The target is a phage tail assembly chaperone from Paenibacillus.

Target sequence: MTKKLTVAELLKMKDSLVNRKETTKNLYVESLASEITIKELPASIIEEATGMEERSDEYALLYGVSEPNLRDASLLAAYECNEPTDIVVKLFKVGEIKAIAGELMKLSGYGIDAVKVVDKQIKN

Starting nanobody, numbered sequentially: QVQLQESGGGLVQAGGSLTLSCAVSGLILSIDAMGWFRQAPGKEREFVAAIRWFAGSTYYTDSVKGRFTISRDNAKNTVFLQMNSLKPEDTAVYYCAAIDLARFRDPRGVEDYDYWGQGTQVTVSS

Co-folded model of the target and the binder:
Amino acid sequence: MTKKLTVAELLKMKDSLVNRKETTKNLYVESLASEITIKELPASIIEEATGMEERSDEYALLYGVSEPNLRDASLLAAYECNEPTDIVVKLFKVGEIKAIAGELMKLSGYGIDAVKVVDKQIKN
Amino acid sequence: QVQLQESGGGLVQAGGSLTLSCAVSGLILSIDAMGWFRQAPGKEREFVAAIRWFAGSTYYTDSVKGRFTISRDNAKNTVFLQMNSLKPEDTAVYYCAAIDLARFRDPRGVEDYDYWGQGTQVTVSS
């Protein structure tokens, strides 16, 4: 039987949960022959992206790729961007954008294994 | 590198309306979010409203929801705060502020804003 979380345990965990670091992951991007680092997205960014009619994946990458910093002003100027998400489209292939966005969502707790129903086999 | 100038403040009777403007100059692509804050005499500066520059998502403090609207002009570098149904407790100096795009921050946090205007006085008489 799995252990149930208690209020007492949550009180002991407060400092670690309040101060926990954002989870990161390194990804290799084949077309660029280079690694990038992605980070856990804040809930506000996910919510903002979900409400967008276009470029929601690109928006997620703009904030979710932590190295290199895609929001760097010199980078945006050098690539002649008219809006910040232009940099994502100019640097990554469409399939890479989708793949990286999927990894960002997984890293942000949207993975299939993030939450599981505790199954007490009533019937199969 | 970003400069902000508020305008549109003044004296208005309770129940009235006022539109504040914030002109933005400098490197516009470096803006992540714009916000309005206010400070009444003897009180701390408090969050009023914010807009995420690219996504257009808006945020409001509870006391102004349904009465105030933050917006931006797509063609110009200007942010507006439309204030309707004004109350005497809305009296304050209103500040426009901006977050640098390179430094992701919470748009509701006064300590997270990188650039500030000089403020404009709003006085609501009863």

All structures and binding effects described here are computed predictions, not measurements.

Q: The starting binder's Y59 (CDR2) hydrogen-bonds to target E48. Its L101 (CDR3) touches target R71 and P84, with a backbone hydrogen bond to R71. What do Y59->N and L101->Q do?

A: Predicted affinity falls sharply, and no reliable pose emerges. Asparagine may not reach E48, and glutamine makes a hydrophobic contact polar, but either could be responsible.

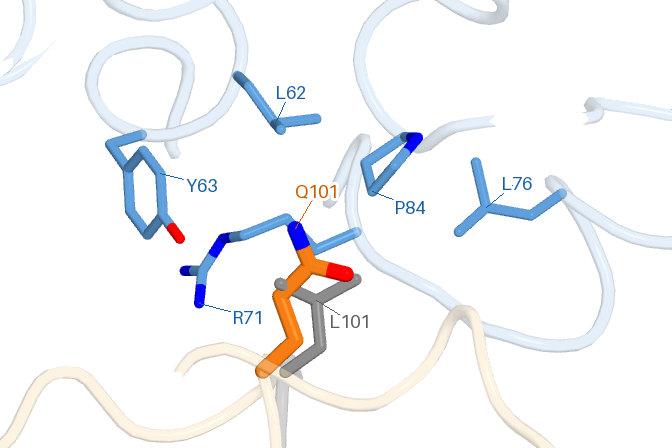
L101->Q beside target Y63, R71, L76 and P84, with the old side chain gray, the new orange and target residues blue. Here and below, any dashes link polar atoms that lie close in one sampled model; the discussion ignores those that don't recur across predictions.

Q: In CDR2, R52 forms a salt bridge with target E48, and A55 touches target Y59. R103 (CDR3) grazes target R71. How do R52->H, A55->F and R103->D fare?

A: They score far below the starting design, with an uncertain pose. Shorter, mostly neutral histidine probably loses the salt bridge, though no change is tested alone.

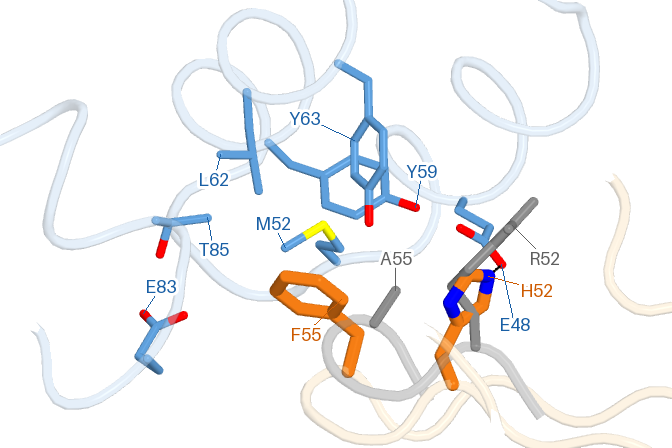
A55->F and R52->H near target E48, M52 and Y59.

Q: L29 (CDR1) rests against target E83 and P84. What follows from L29->I?

A: Predicted affinity rises, making this the current lead. Isoleucine keeps those contacts and adds target L76, C81 and N82, so its earlier branching seems to fit this patch better.

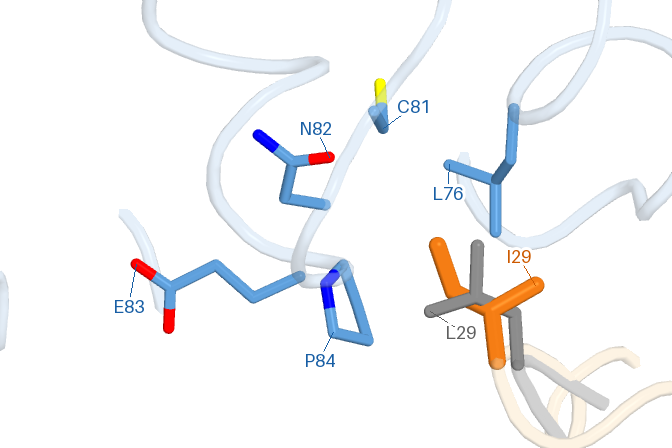
L29->I with target L76, C81, N82, E83 and P84.

Q: Binder Y59 bonds to target E48, while R103 only brushes target R71. What about Y59->A with R103->S?

A: The pair scores below the current lead. A59 has no lasting contact and S103 remains marginal. Binder A55 now touches E48 and S57 hydrogen-bonds to it, apparently without making up for the tyrosine.

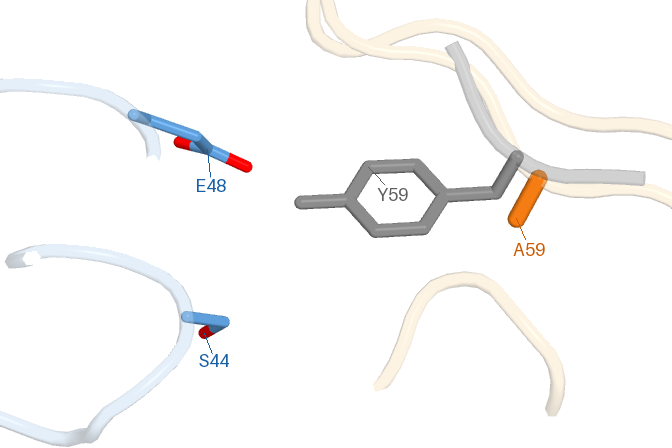
Y59->A near target S44 and E48.

Q: L101 lies against target R71 and P84. How does L101->I compare?

A: Predicted affinity falls steeply, leaving no dependable pose. Both side chains are equally large and hydrophobic, so shape probably matters: branching beside the backbone may disturb its bond to R71.

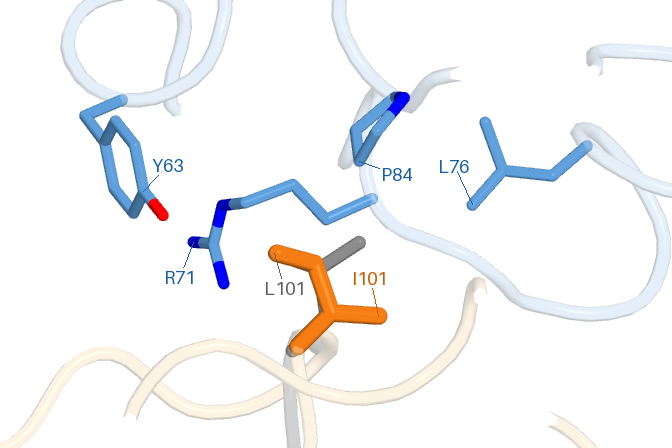
L101->I among target Y63, R71, L76 and P84.

Q: R52 pairs with the charge of target E48, which S57 (CDR2) also touches. What happens with R52->N and S57->N?

A: This variant scores well below the current lead and cannot be placed confidently. Losing the positive charge is a plausible cause, although N57 may contribute.

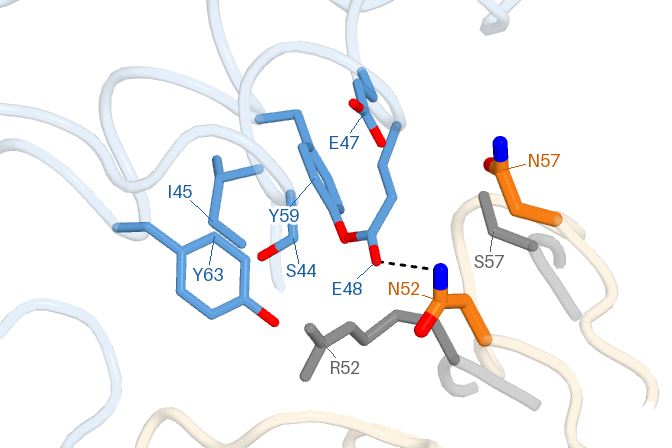
R52->N and S57->N around target I45, E48 and Y63.

Q: I29 contacts target L76 and C81 through P84, L101 meets R71 and P84, and the backbone of A102 (CDR3) bonds to target N69 and R71. What comes of I29->F, L101->E and A102->N?

A: A large fall in predicted affinity follows, with no trustworthy pose. Crowding at 29 or burying a charge at 101 could explain it, but the effects cannot be separated.

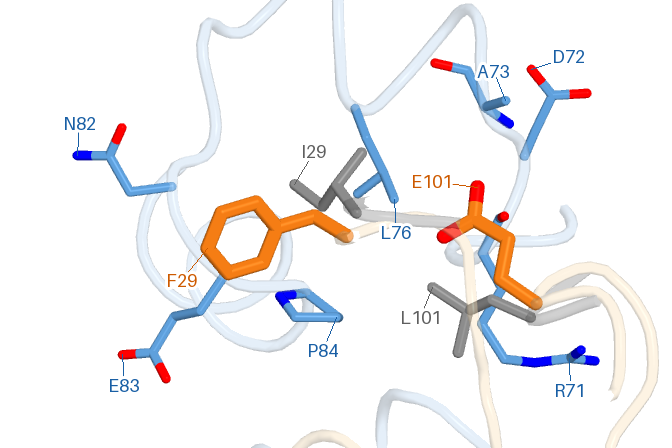
I29->F and L101->E laid onto the earlier design's pose, near target R71, L76 and P84.

Q: A102 holds target N69 and R71 through its backbone. What does A102->T do?

A: It scores below the current lead, and its pose is unresolved. Threonine's branch next to the backbone might distort those hydrogen bonds.

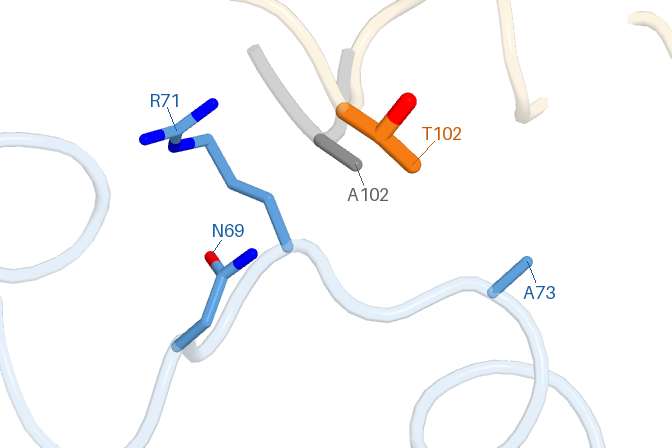
A102->T beside target N69, R71 and A73.

Q: I29 sits on the target patch from L76 to P84, and binder Y59 bonds to target E48. How do I29->V and Y59->N perform?

A: Predicted affinity falls a long way, and the placement is doubtful. Y59->N also featured in the first round's large loss, so the smaller valine is not necessarily at fault.

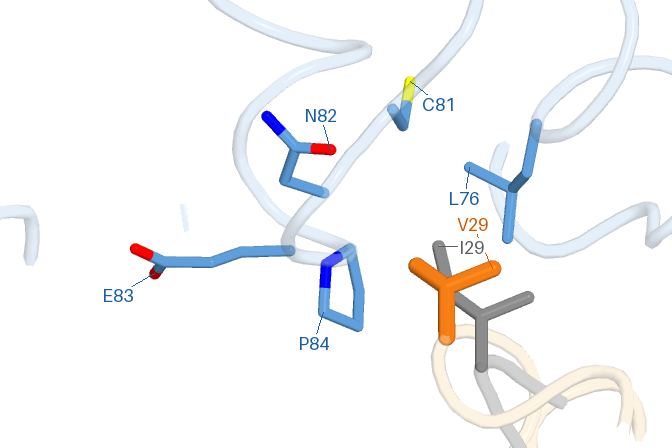
I29->V facing target L76, C81 and P84.

Q: With I29 nestled against target L76 and C81 through P84, what is the effect of I29->Y?

A: The design scores far below the current lead and lacks a credible pose. A bulky aromatic ring is probably too much for a site that accommodates leucine and isoleucine.

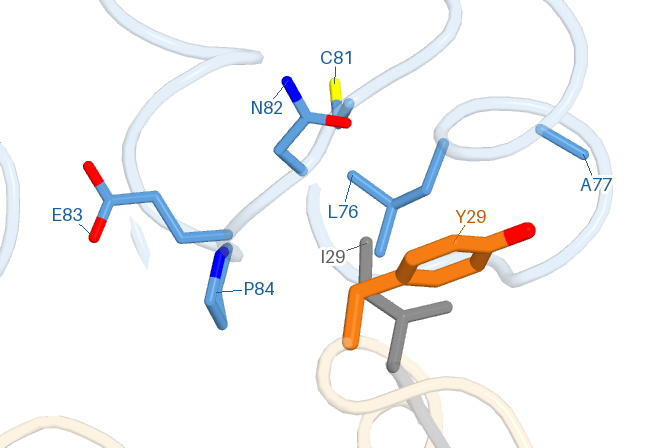
I29->Y near target L76, A77, C81 and P84.

Q: F54 (CDR2) touches target M52, Y59, E83 and T85. Where does F54->W lead?

A: Predicted affinity rises, and the change joins the current lead. Tryptophan lies against target E83 and P84, giving up the other contacts. Its broad ring may stack well on the proline, but the contacts alone do not explain the gain.

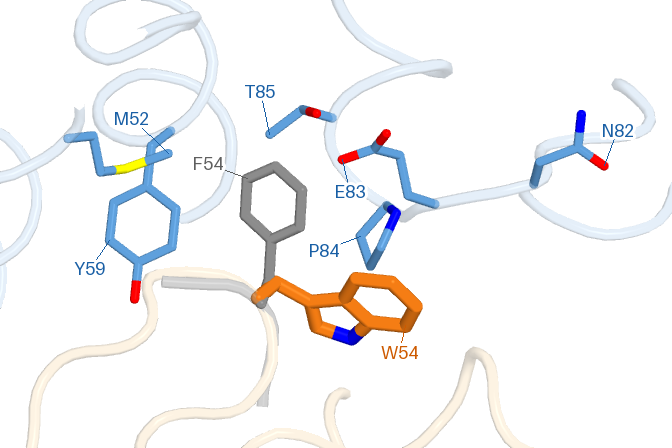
F54->W with target M52, Y59, E83, P84 and T85.

Q: A55 now touches target M52 and Y59, and L101 still meets target R71 and P84. What about A55->V with L101->W?

A: Down goes predicted affinity, by a wide margin and without a settled pose. Since even isoleucine is poorly tolerated at 101, tryptophan is the likelier cause, though valine is not cleared.

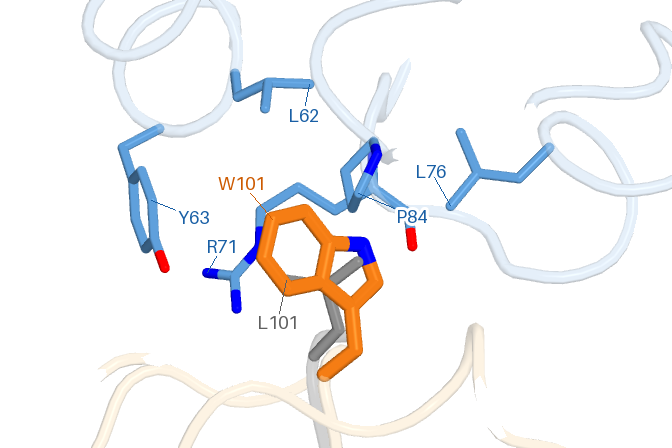
L101->W among target L62, Y63, R71 and P84.

Q: Binder Y59 bonds to target E48, the A102 backbone bonds to target R71, and F104 (CDR3) contacts target P42, I45 and Y63. What results from Y59->L, A102->Q and F104->V?

A: Together they score below the current lead. Q102 adds hydrogen bonds to N69 and the R71 backbone, and V104 keeps phenylalanine's partners. Binder S57 switches from packing against E48 to hydrogen-bonding with it. L59 has no stable contact, which may outweigh the additions.

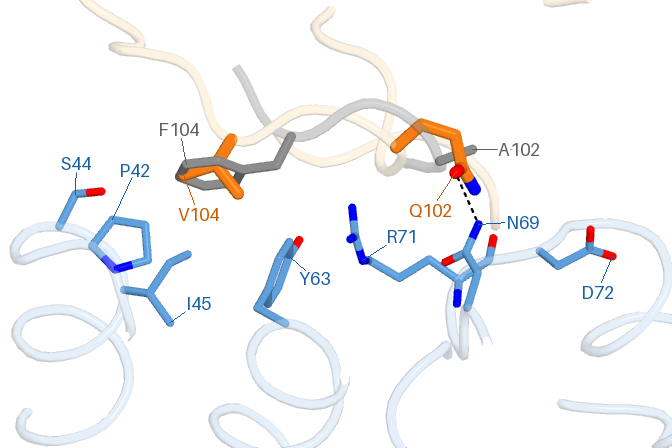
F104->V and A102->Q near target P42, I45, Y63, N69 and R71.

Q: A55 rests on target M52 and Y59, and F104 on target P42, I45 and Y63. How do A55->Y and F104->M fare?

A: Predicted affinity rises, and both enter the current lead. Y55 keeps alanine's partners, reaches target P84 and T85, and hydrogen-bonds to E83 and to T85's side chain and backbone. M104 lies against target Y59, Y63 and R71.

Elsewhere, binder Y59 now also leans on E48, while I29 loses target C81 and binder D32 loses its hydrogen bond to target Y63. Tyrosine's combination of ring and hydroxyl plausibly helps, but methionine may share the credit.

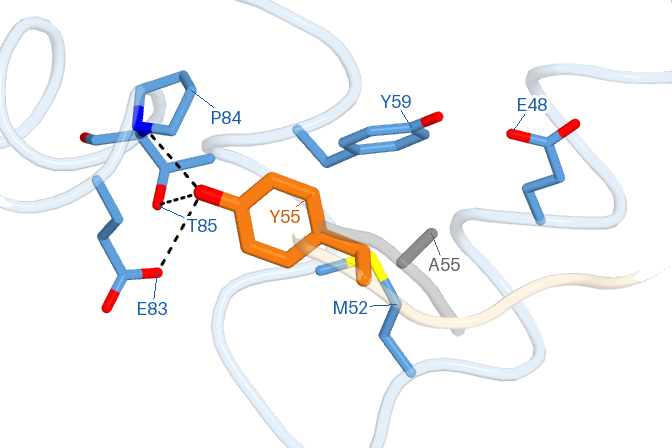
A55->Y with target M52, Y59, E83, P84 and T85.

Q: Binder Y59 both leans on and hydrogen-bonds to target E48. What does Y59->I do?

A: It scores below the current lead. I59 makes no persistent contact, and binder Y55 loses target P84. This isolated change suggests that tyrosine's reach and hydroxyl matter, consistent with the earlier replacements here.

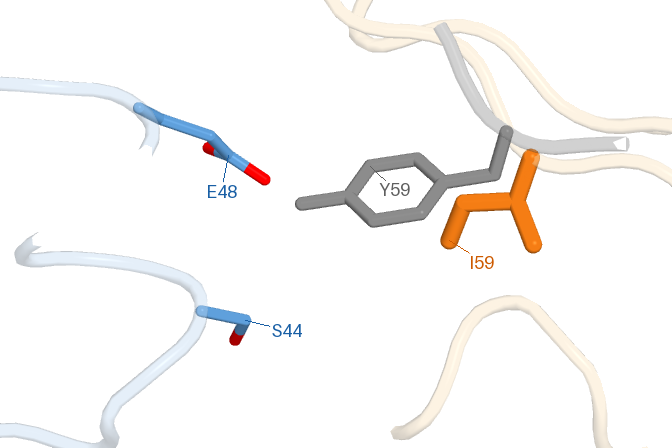
Y59->I near target S44 and E48.

Q: S57 touches target E48, the A102 backbone bonds to target R71, and R103 skims R71. What happens with S57->A, A102->W and R103->T?

A: Predicted affinity rises, giving a new current lead. A57 still touches E48, and T103 stays peripheral. W102 makes backbone hydrogen bonds to target N69 and R71 and lies against N69 and D72. That added surface may explain the gain, though no round isolates it.

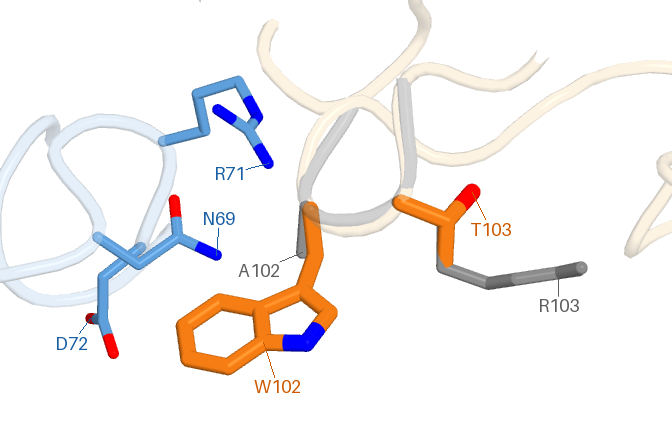
A102->W and R103->T beside target N69, R71 and D72.

This design is the best overall, scoring far above the start with a confidently predicted interface. It carries L29->I, F54->W, A55->Y, S57->A, A102->W, R103->T and F104->M.

Final sequence: QVQLQESGGGLVQAGGSLTLSCAVSGLIISIDAMGWFRQAPGKEREFVAAIRWWYGATYYTDSVKGRFTISRDNAKNTVFLQMNSLKPEDTAVYYCAAIDLWTMRDPRGVEDYDYWGQGTQVTVSS

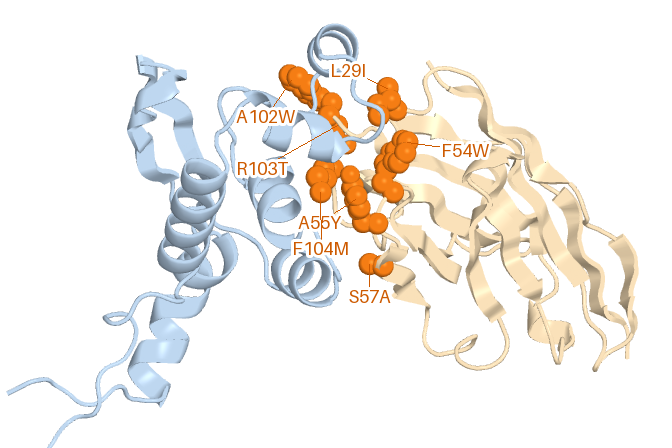
The final complex, with the target pale blue, the binder pale orange and side chains that differ from the start as orange spheres.

Around target E48, the predictions favor a positive arginine at binder position 52 and a hydrogen-bonding tyrosine at 59, with small alanine accepted at 57. For target E83 through T85, they favor isoleucine at 29, a broad tryptophan ring at 54 and a tyrosine at 55 that both packs and hydrogen-bonds.

Along target N69 through D72, they favor leucine at 101 and intact backbone hydrogen bonds from 101 and 102. Tryptophan fits at 102, and flexible methionine at 104 suits target Y59 and Y63, while 103 contributes little contact. Support for the residues at 52, 55, 57, 102 and 104 comes from combined changes.

The predictions most clearly disfavor tyrosine at 29, isoleucine at 59 or 101, and threonine at 102. Every variant that replaces binder R52, Y59 or L101 loses predicted affinity.